Engineer: The target is a T6SS transcription factor RovC-like DNA binding domain-containing protein from Alphaproteobacteria, possibly just one domain of it.

Its sequence is: MSATGTTPIADLAPQSDDLTDYDHAHMTLYLRLYDAAESGASLQEVGEILFGIDAAKEPERAKRMYDSHLARARWMTEHGYRKLLEGGNG

The starting design, a 70-residue minibinder, is: DEELVMMIFMQTAELALPIARRREARLGRELSDEEAGEVWKAARRAVYRRLRGPTGEEFNQFNRARRALQ

Where does it sit?

Analyst: Its three helices cover a mostly helical site, spanning parts of target M27 to L50 and M76 to E86. All structures and binding effects here come from computation, not measurement. Each step makes substitutions in the template, the best design so far, and is compared with it.

Engineer: True or false: the L69E variant binds less tightly than the template.

Analyst: False; predicted binding is roughly equal. L69, in binder helix 3, only grazes target I49, so little seems lost when glutamate makes no lasting contact. The template stays.

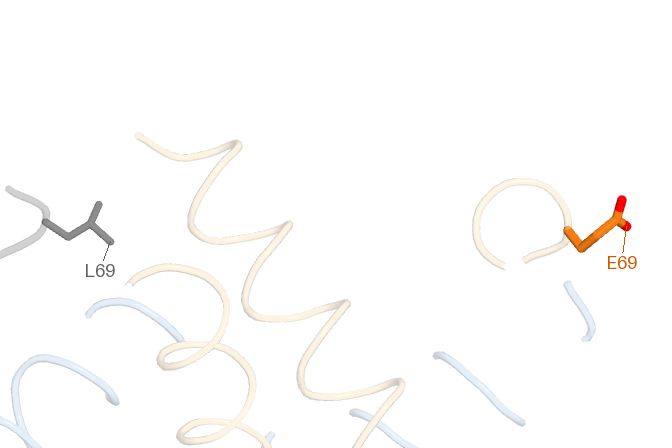
Binder L69E, with the old side chain gray and the new one orange; target residues, blue in close-ups, are too distant to appear here. Throughout, dashed lines are the polar contacts of just the one model drawn; a bond that most other predictions lack is treated as absent in the text.

Engineer: Is binding better after L17K, or not?

Analyst: Not. It's predicted to be far worse. L17, in helix 1, lies against target R82, L85 and E86. Lysine keeps L85 and forms a salt bridge with E86, but that apparently cannot replace leucine's broader nonpolar packing.

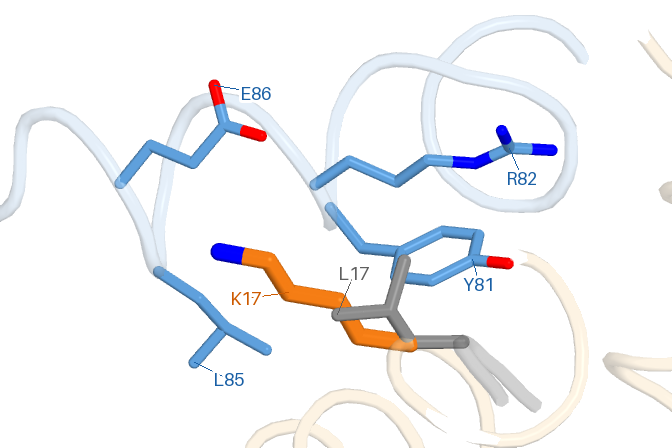
Binder L17K with target Y81, R82, L85 and E86.

Engineer: Would the R44I variant outcompete the template for the target?

Analyst: No, it is expected to lose badly. R44, in helix 2, forms a salt bridge with target D35, which short, uncharged isoleucine cannot do. That is a likely cause, though the variant has no reliable placement on the target.

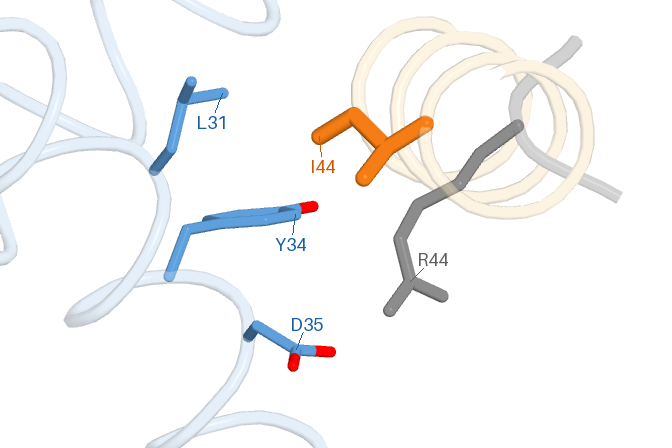
Binder R44I with target L31, Y34 and D35.

Engineer: True or false: A36V makes the design a weaker binder.

Analyst: True, it is predicted to become much weaker. A36, in helix 2, rests against target E78. Branched valine may not fit there, but the variant's position is too uncertain to show its contacts.

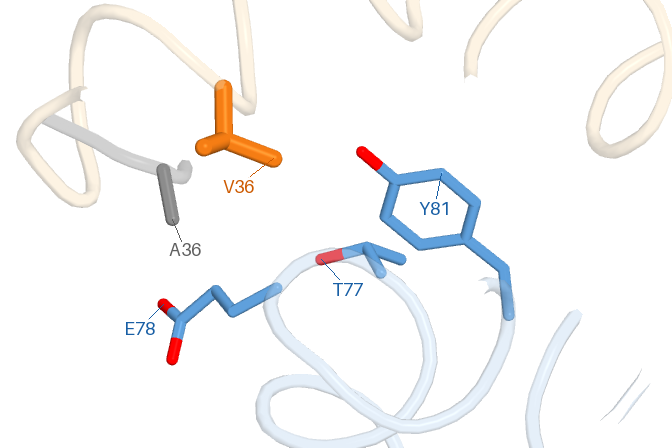
Binder A36V with target T77, E78 and Y81.

Engineer: True or false: the A13W+A36N variant binds less tightly than the template.

Analyst: True, far less tightly as modelled. A13, in helix 1, nestles against target Y81 and L85, and A36 against target E78. With both enlarged, no dependable complex emerges. Crowding is plausible, but neither substitution can be blamed alone.

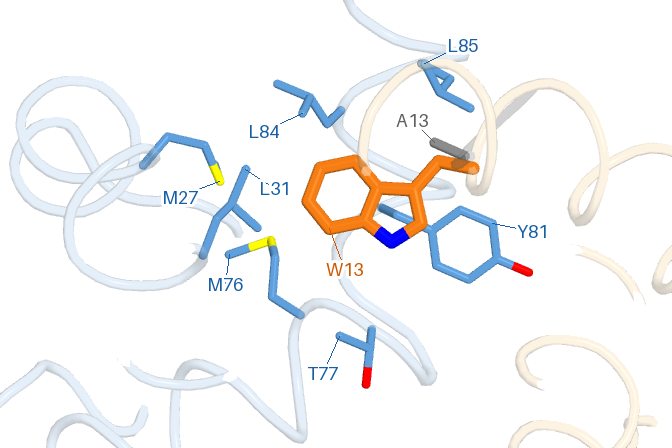
Binder A13W with target residues including M76, Y81, L84 and L85.

Engineer: Is binding better after A16I, or not?

Analyst: Not. Computed binding is far worse. A16, in helix 1, also touches target Y81, and isoleucine leaves the binding arrangement unresolved. Its bulk may stop the helix from approaching so closely.

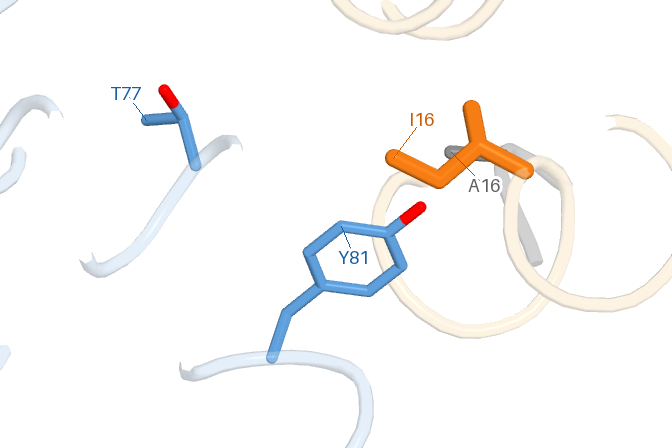
Binder A16I, overlaid on the template's pose, with target T77 and Y81.

Engineer: Would the R66T+L69K variant outcompete the template?

Analyst: Plausibly not; the predictions look evenly matched. In helix 3, position 66 trades packing against target D35 for target I49, while lysine at 69 skims I49 as leucine does. The starting design remains the template.

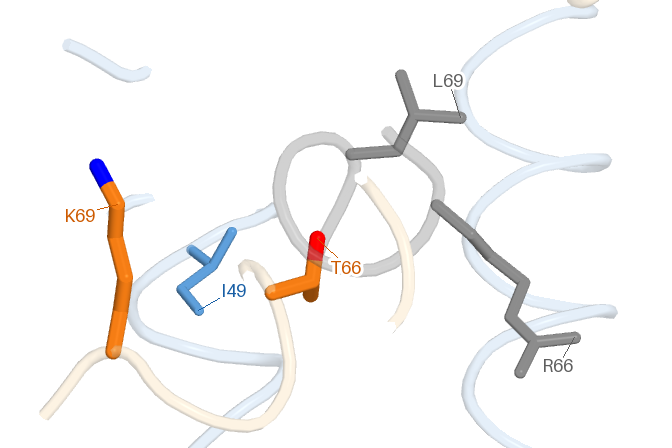
Binder R66T+L69K with target I49.

Engineer: True or false: Q61M+A65L makes the design a weaker binder.

Analyst: False, it is predicted to become stronger. Neither original helix 3 residue has a lasting target contact. Now M61 makes a backbone hydrogen bond to target D35, and L65 packs against target R32 and I49. Binder R44 also gains target Y34 and binder Y48 engages D35, while binder K41 loses its salt bridge to target E38. Burying more nonpolar surface may help, though the credit belongs to the pair. Both enter the template.

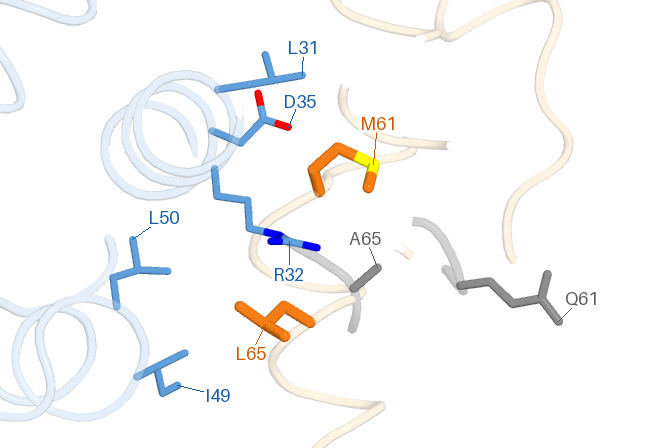
Binder Q61M+A65L with target L31, R32, D35, I49 and L50.

Engineer: True or false: the F59N variant binds less tightly than this template.

Analyst: False; modelled binding is about equal. Neither phenylalanine nor asparagine at this loop position holds a contact with the target, which probably explains the tolerance. F59 stays.

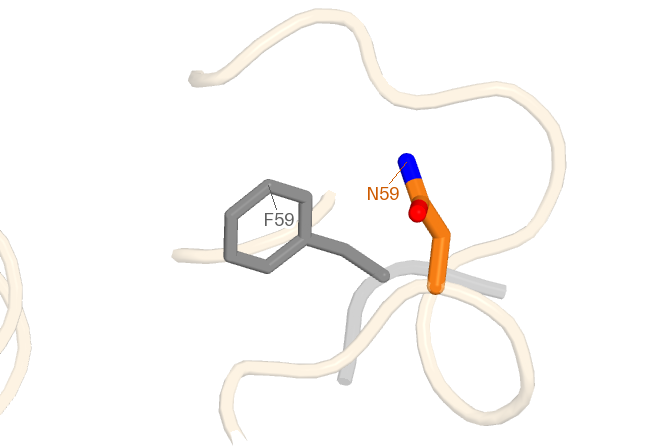
Binder F59N, with no target residue near enough to draw.

Engineer: Is binding better after V5T, or not?

Analyst: Not better; essentially unchanged in the prediction. V5, in helix 1, sits against target T28 and L31. Similarly shaped threonine keeps both and adds packing and a hydrogen bond with target R32. That bond may only repay the cost of taking a hydroxyl out of water. V5 stays.

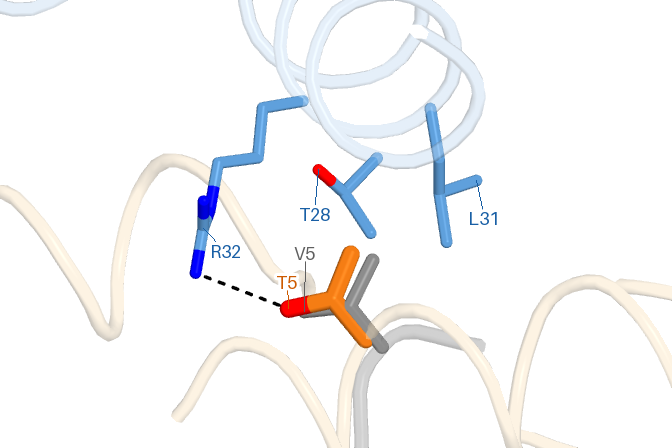
Binder V5T with target T28, L31 and R32.

Engineer: Would the D33L variant outcompete the template?

Analyst: No, it is predicted to lose by a wide margin. D33, in helix 2, hydrogen-bonds to target H79 while lying near the like charge of target E78. Leucine touches both and removes the repulsion, but its side chain cannot hydrogen-bond. The polar link seems to matter more, although contacts also shift elsewhere.

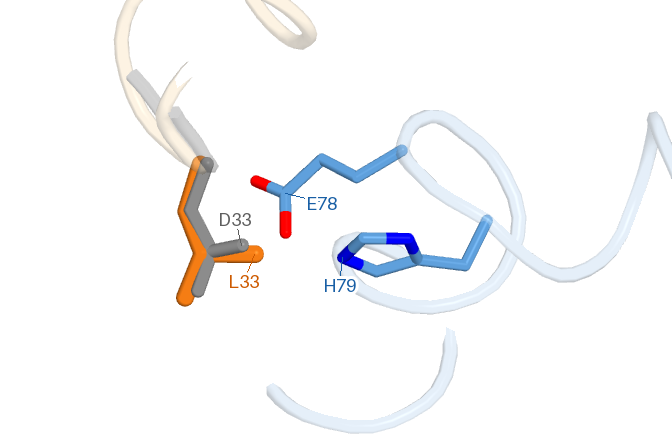
Binder D33L with target E78 and H79.

Engineer: True or false: F9Y+R44P makes the design a weaker binder.

Analyst: True, far weaker by prediction, with no trustworthy placement. In the template, F9 of helix 1 meets target M27 and M76, while R44 lies against target Y34 and pairs with D35 and E38. Tyrosine could bury a hydroxyl among nonpolar groups, and proline removes the charge and may distort helix 2. Their effects cannot be separated.

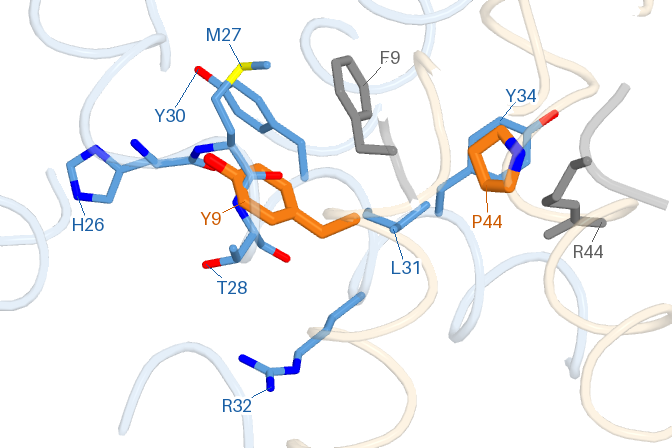
Binder F9Y+R44P, overlaid on the template's pose, with target residues including M27, L31 and Y34.

Engineer: True or false: the Y48K variant binds less tightly than the template.

Analyst: False; computed binding is roughly equal. Y48, in helix 2, packs against target D35 and hydrogen-bonds to it. Lysine offers a salt bridge instead, apparently a fair exchange amid several packing shifts elsewhere. Y48 stays.

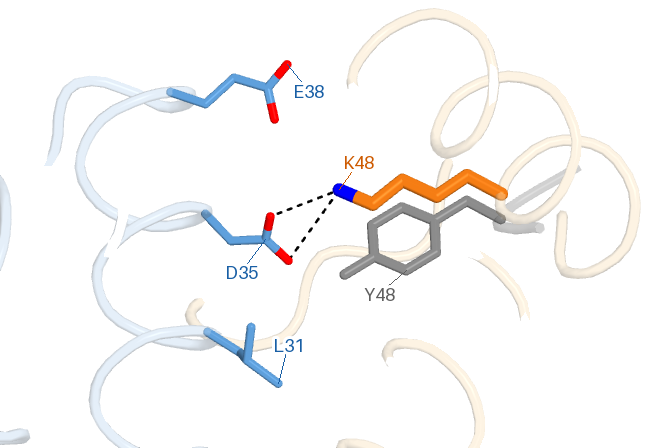
Binder Y48K with target L31, D35 and E38.

Engineer: Is binding better after R52F, or not?

Analyst: Better, yes, as predicted. Neither side chain at this helix 2 position steadily touches the target, and binder N60 loses a hydrogen bond to the backbone of target D35, so the contacts don't explain the gain. R52F joins the template.

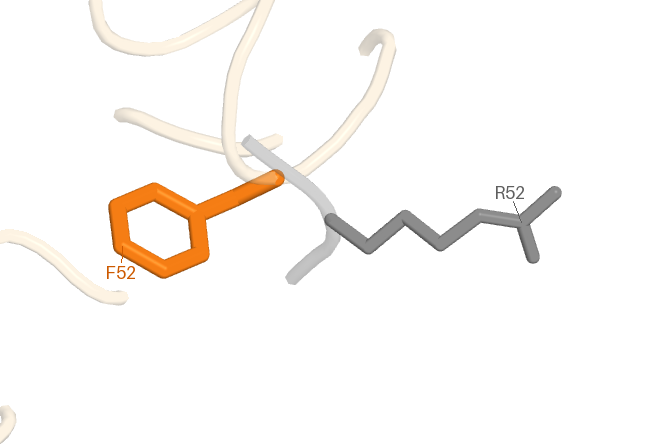
Binder R52F, with no target residue close enough to show.

Engineer: Would the W40F variant outcompete the template?

Analyst: No, it is expected to lose. W40, in helix 2, spans target Y34, T77 and Y81. Phenylalanine keeps T77 and Y81 but loses Y34, suggesting that it takes the larger ring system to join both parts of the site.

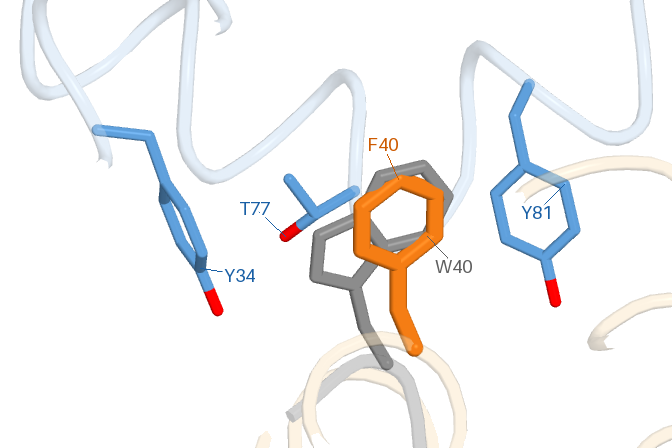
Binder W40F with target Y34, T77 and Y81.

Engineer: True or false: R66A makes the design a weaker binder.

Analyst: True, its modelled binding weakens. In this template, R66 packs against target E45 and I49 and forms a salt bridge with E45, whereas alanine just brushes I49. The starting design lacks that bridge, which may be why R66T+L69K is tolerated there. Threonine also offers more packing than alanine.

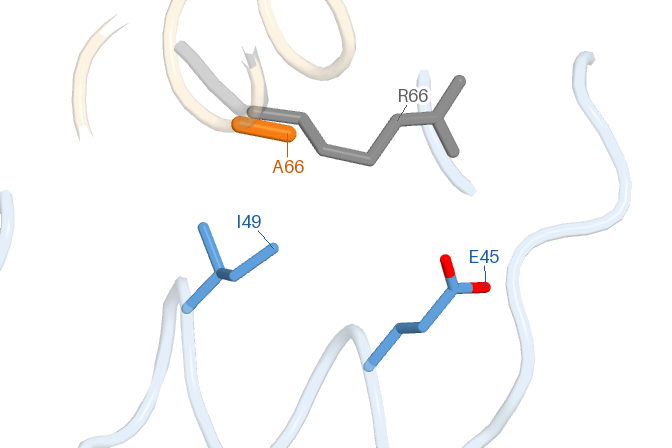
Binder R66A with target E45 and I49.

Engineer: True or false: the E24Y variant binds less tightly than the template.

Analyst: True, it is predicted to bind far less tightly. E24, in helix 1, forms a salt bridge with target R82. With bulky, neutral tyrosine the binder finds no convincing position, plausibly because that charge pair is gone.

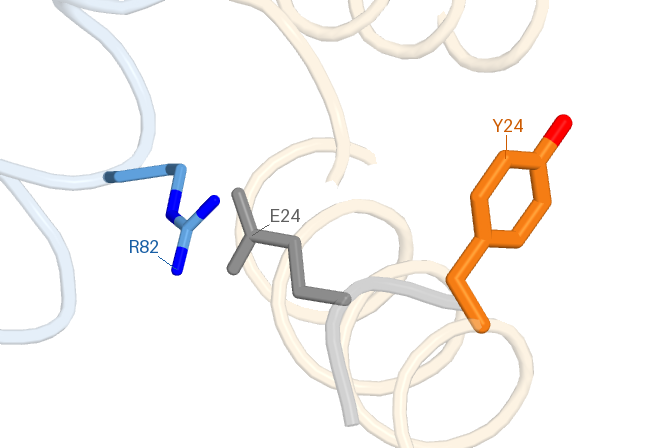
Binder E24Y, overlaid on the template's pose, with target R82.

Engineer: Is binding better after P18A, or not?

Analyst: Yes, predicted binding is better. Neither residue has a lasting target contact, and binder F62 loses its contact with target V46, so the interface offers no explanation. Position 18 lies within helix 1, however, where alanine can supply the backbone hydrogen bond that proline lacks. That may steady the helix carrying L17 and E24. P18A is carried forward.

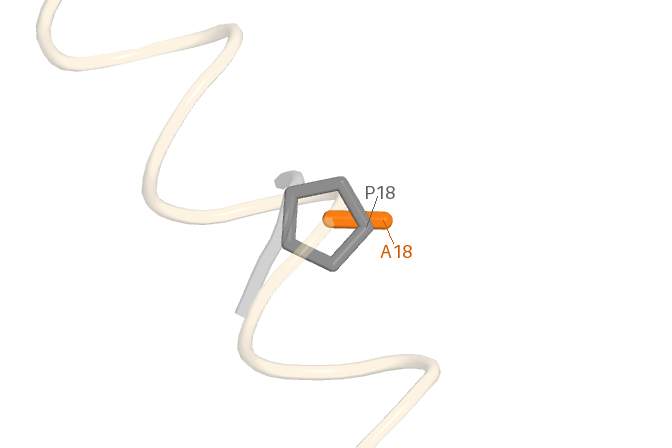
Binder P18A, with no target residue within drawing distance.

Engineer: Which design is best overall?

Analyst: The one carrying P18A+R52F+Q61M+A65L, which is predicted to bind far better than the start and has a confidently modelled interface.

Its sequence is: DEELVMMIFMQTAELALAIARRREARLGRELSDEEAGEVWKAARRAVYRRLFGPTGEEFNMFNRLRRALQ

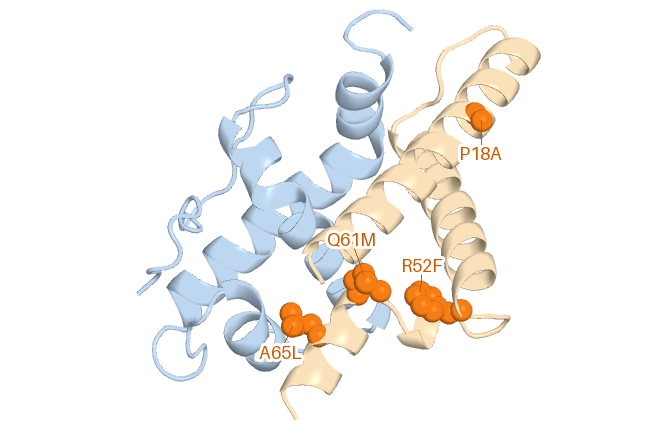
The whole final complex, with the target pale blue, the binder pale orange and the side chains of P18A+R52F+Q61M+A65L as orange spheres.

Engineer: So what does this target want from a binder?

Analyst: The predictions favor close packing around target Y81, with small alanines at binder 16 and 36, and probably 13, alongside leucine at 17 and tryptophan at 40. They also favor matched polar partners: binder E24 for target R82, binder D33 for target H79, binder R44 for target D35 and binder R66 for target E45.

In helix 3, they favor M61 and L65 together, near target D35 and I49. Binder F9 and F62 lie against largely nonpolar patches, though F9 is never changed alone and F62 is untested. Away from the interface, alanine is preferred to proline at 18, and phenylalanine to arginine at 52. Binder positions 5, 48, 59 and 69 tolerate the substitutions tried.

The predictions argue against enlarging the closely packed alanines, shrinking W40, putting lysine at 17, trading the polar partners for hydrophobic side chains, or leaving proline in the middle of a helix.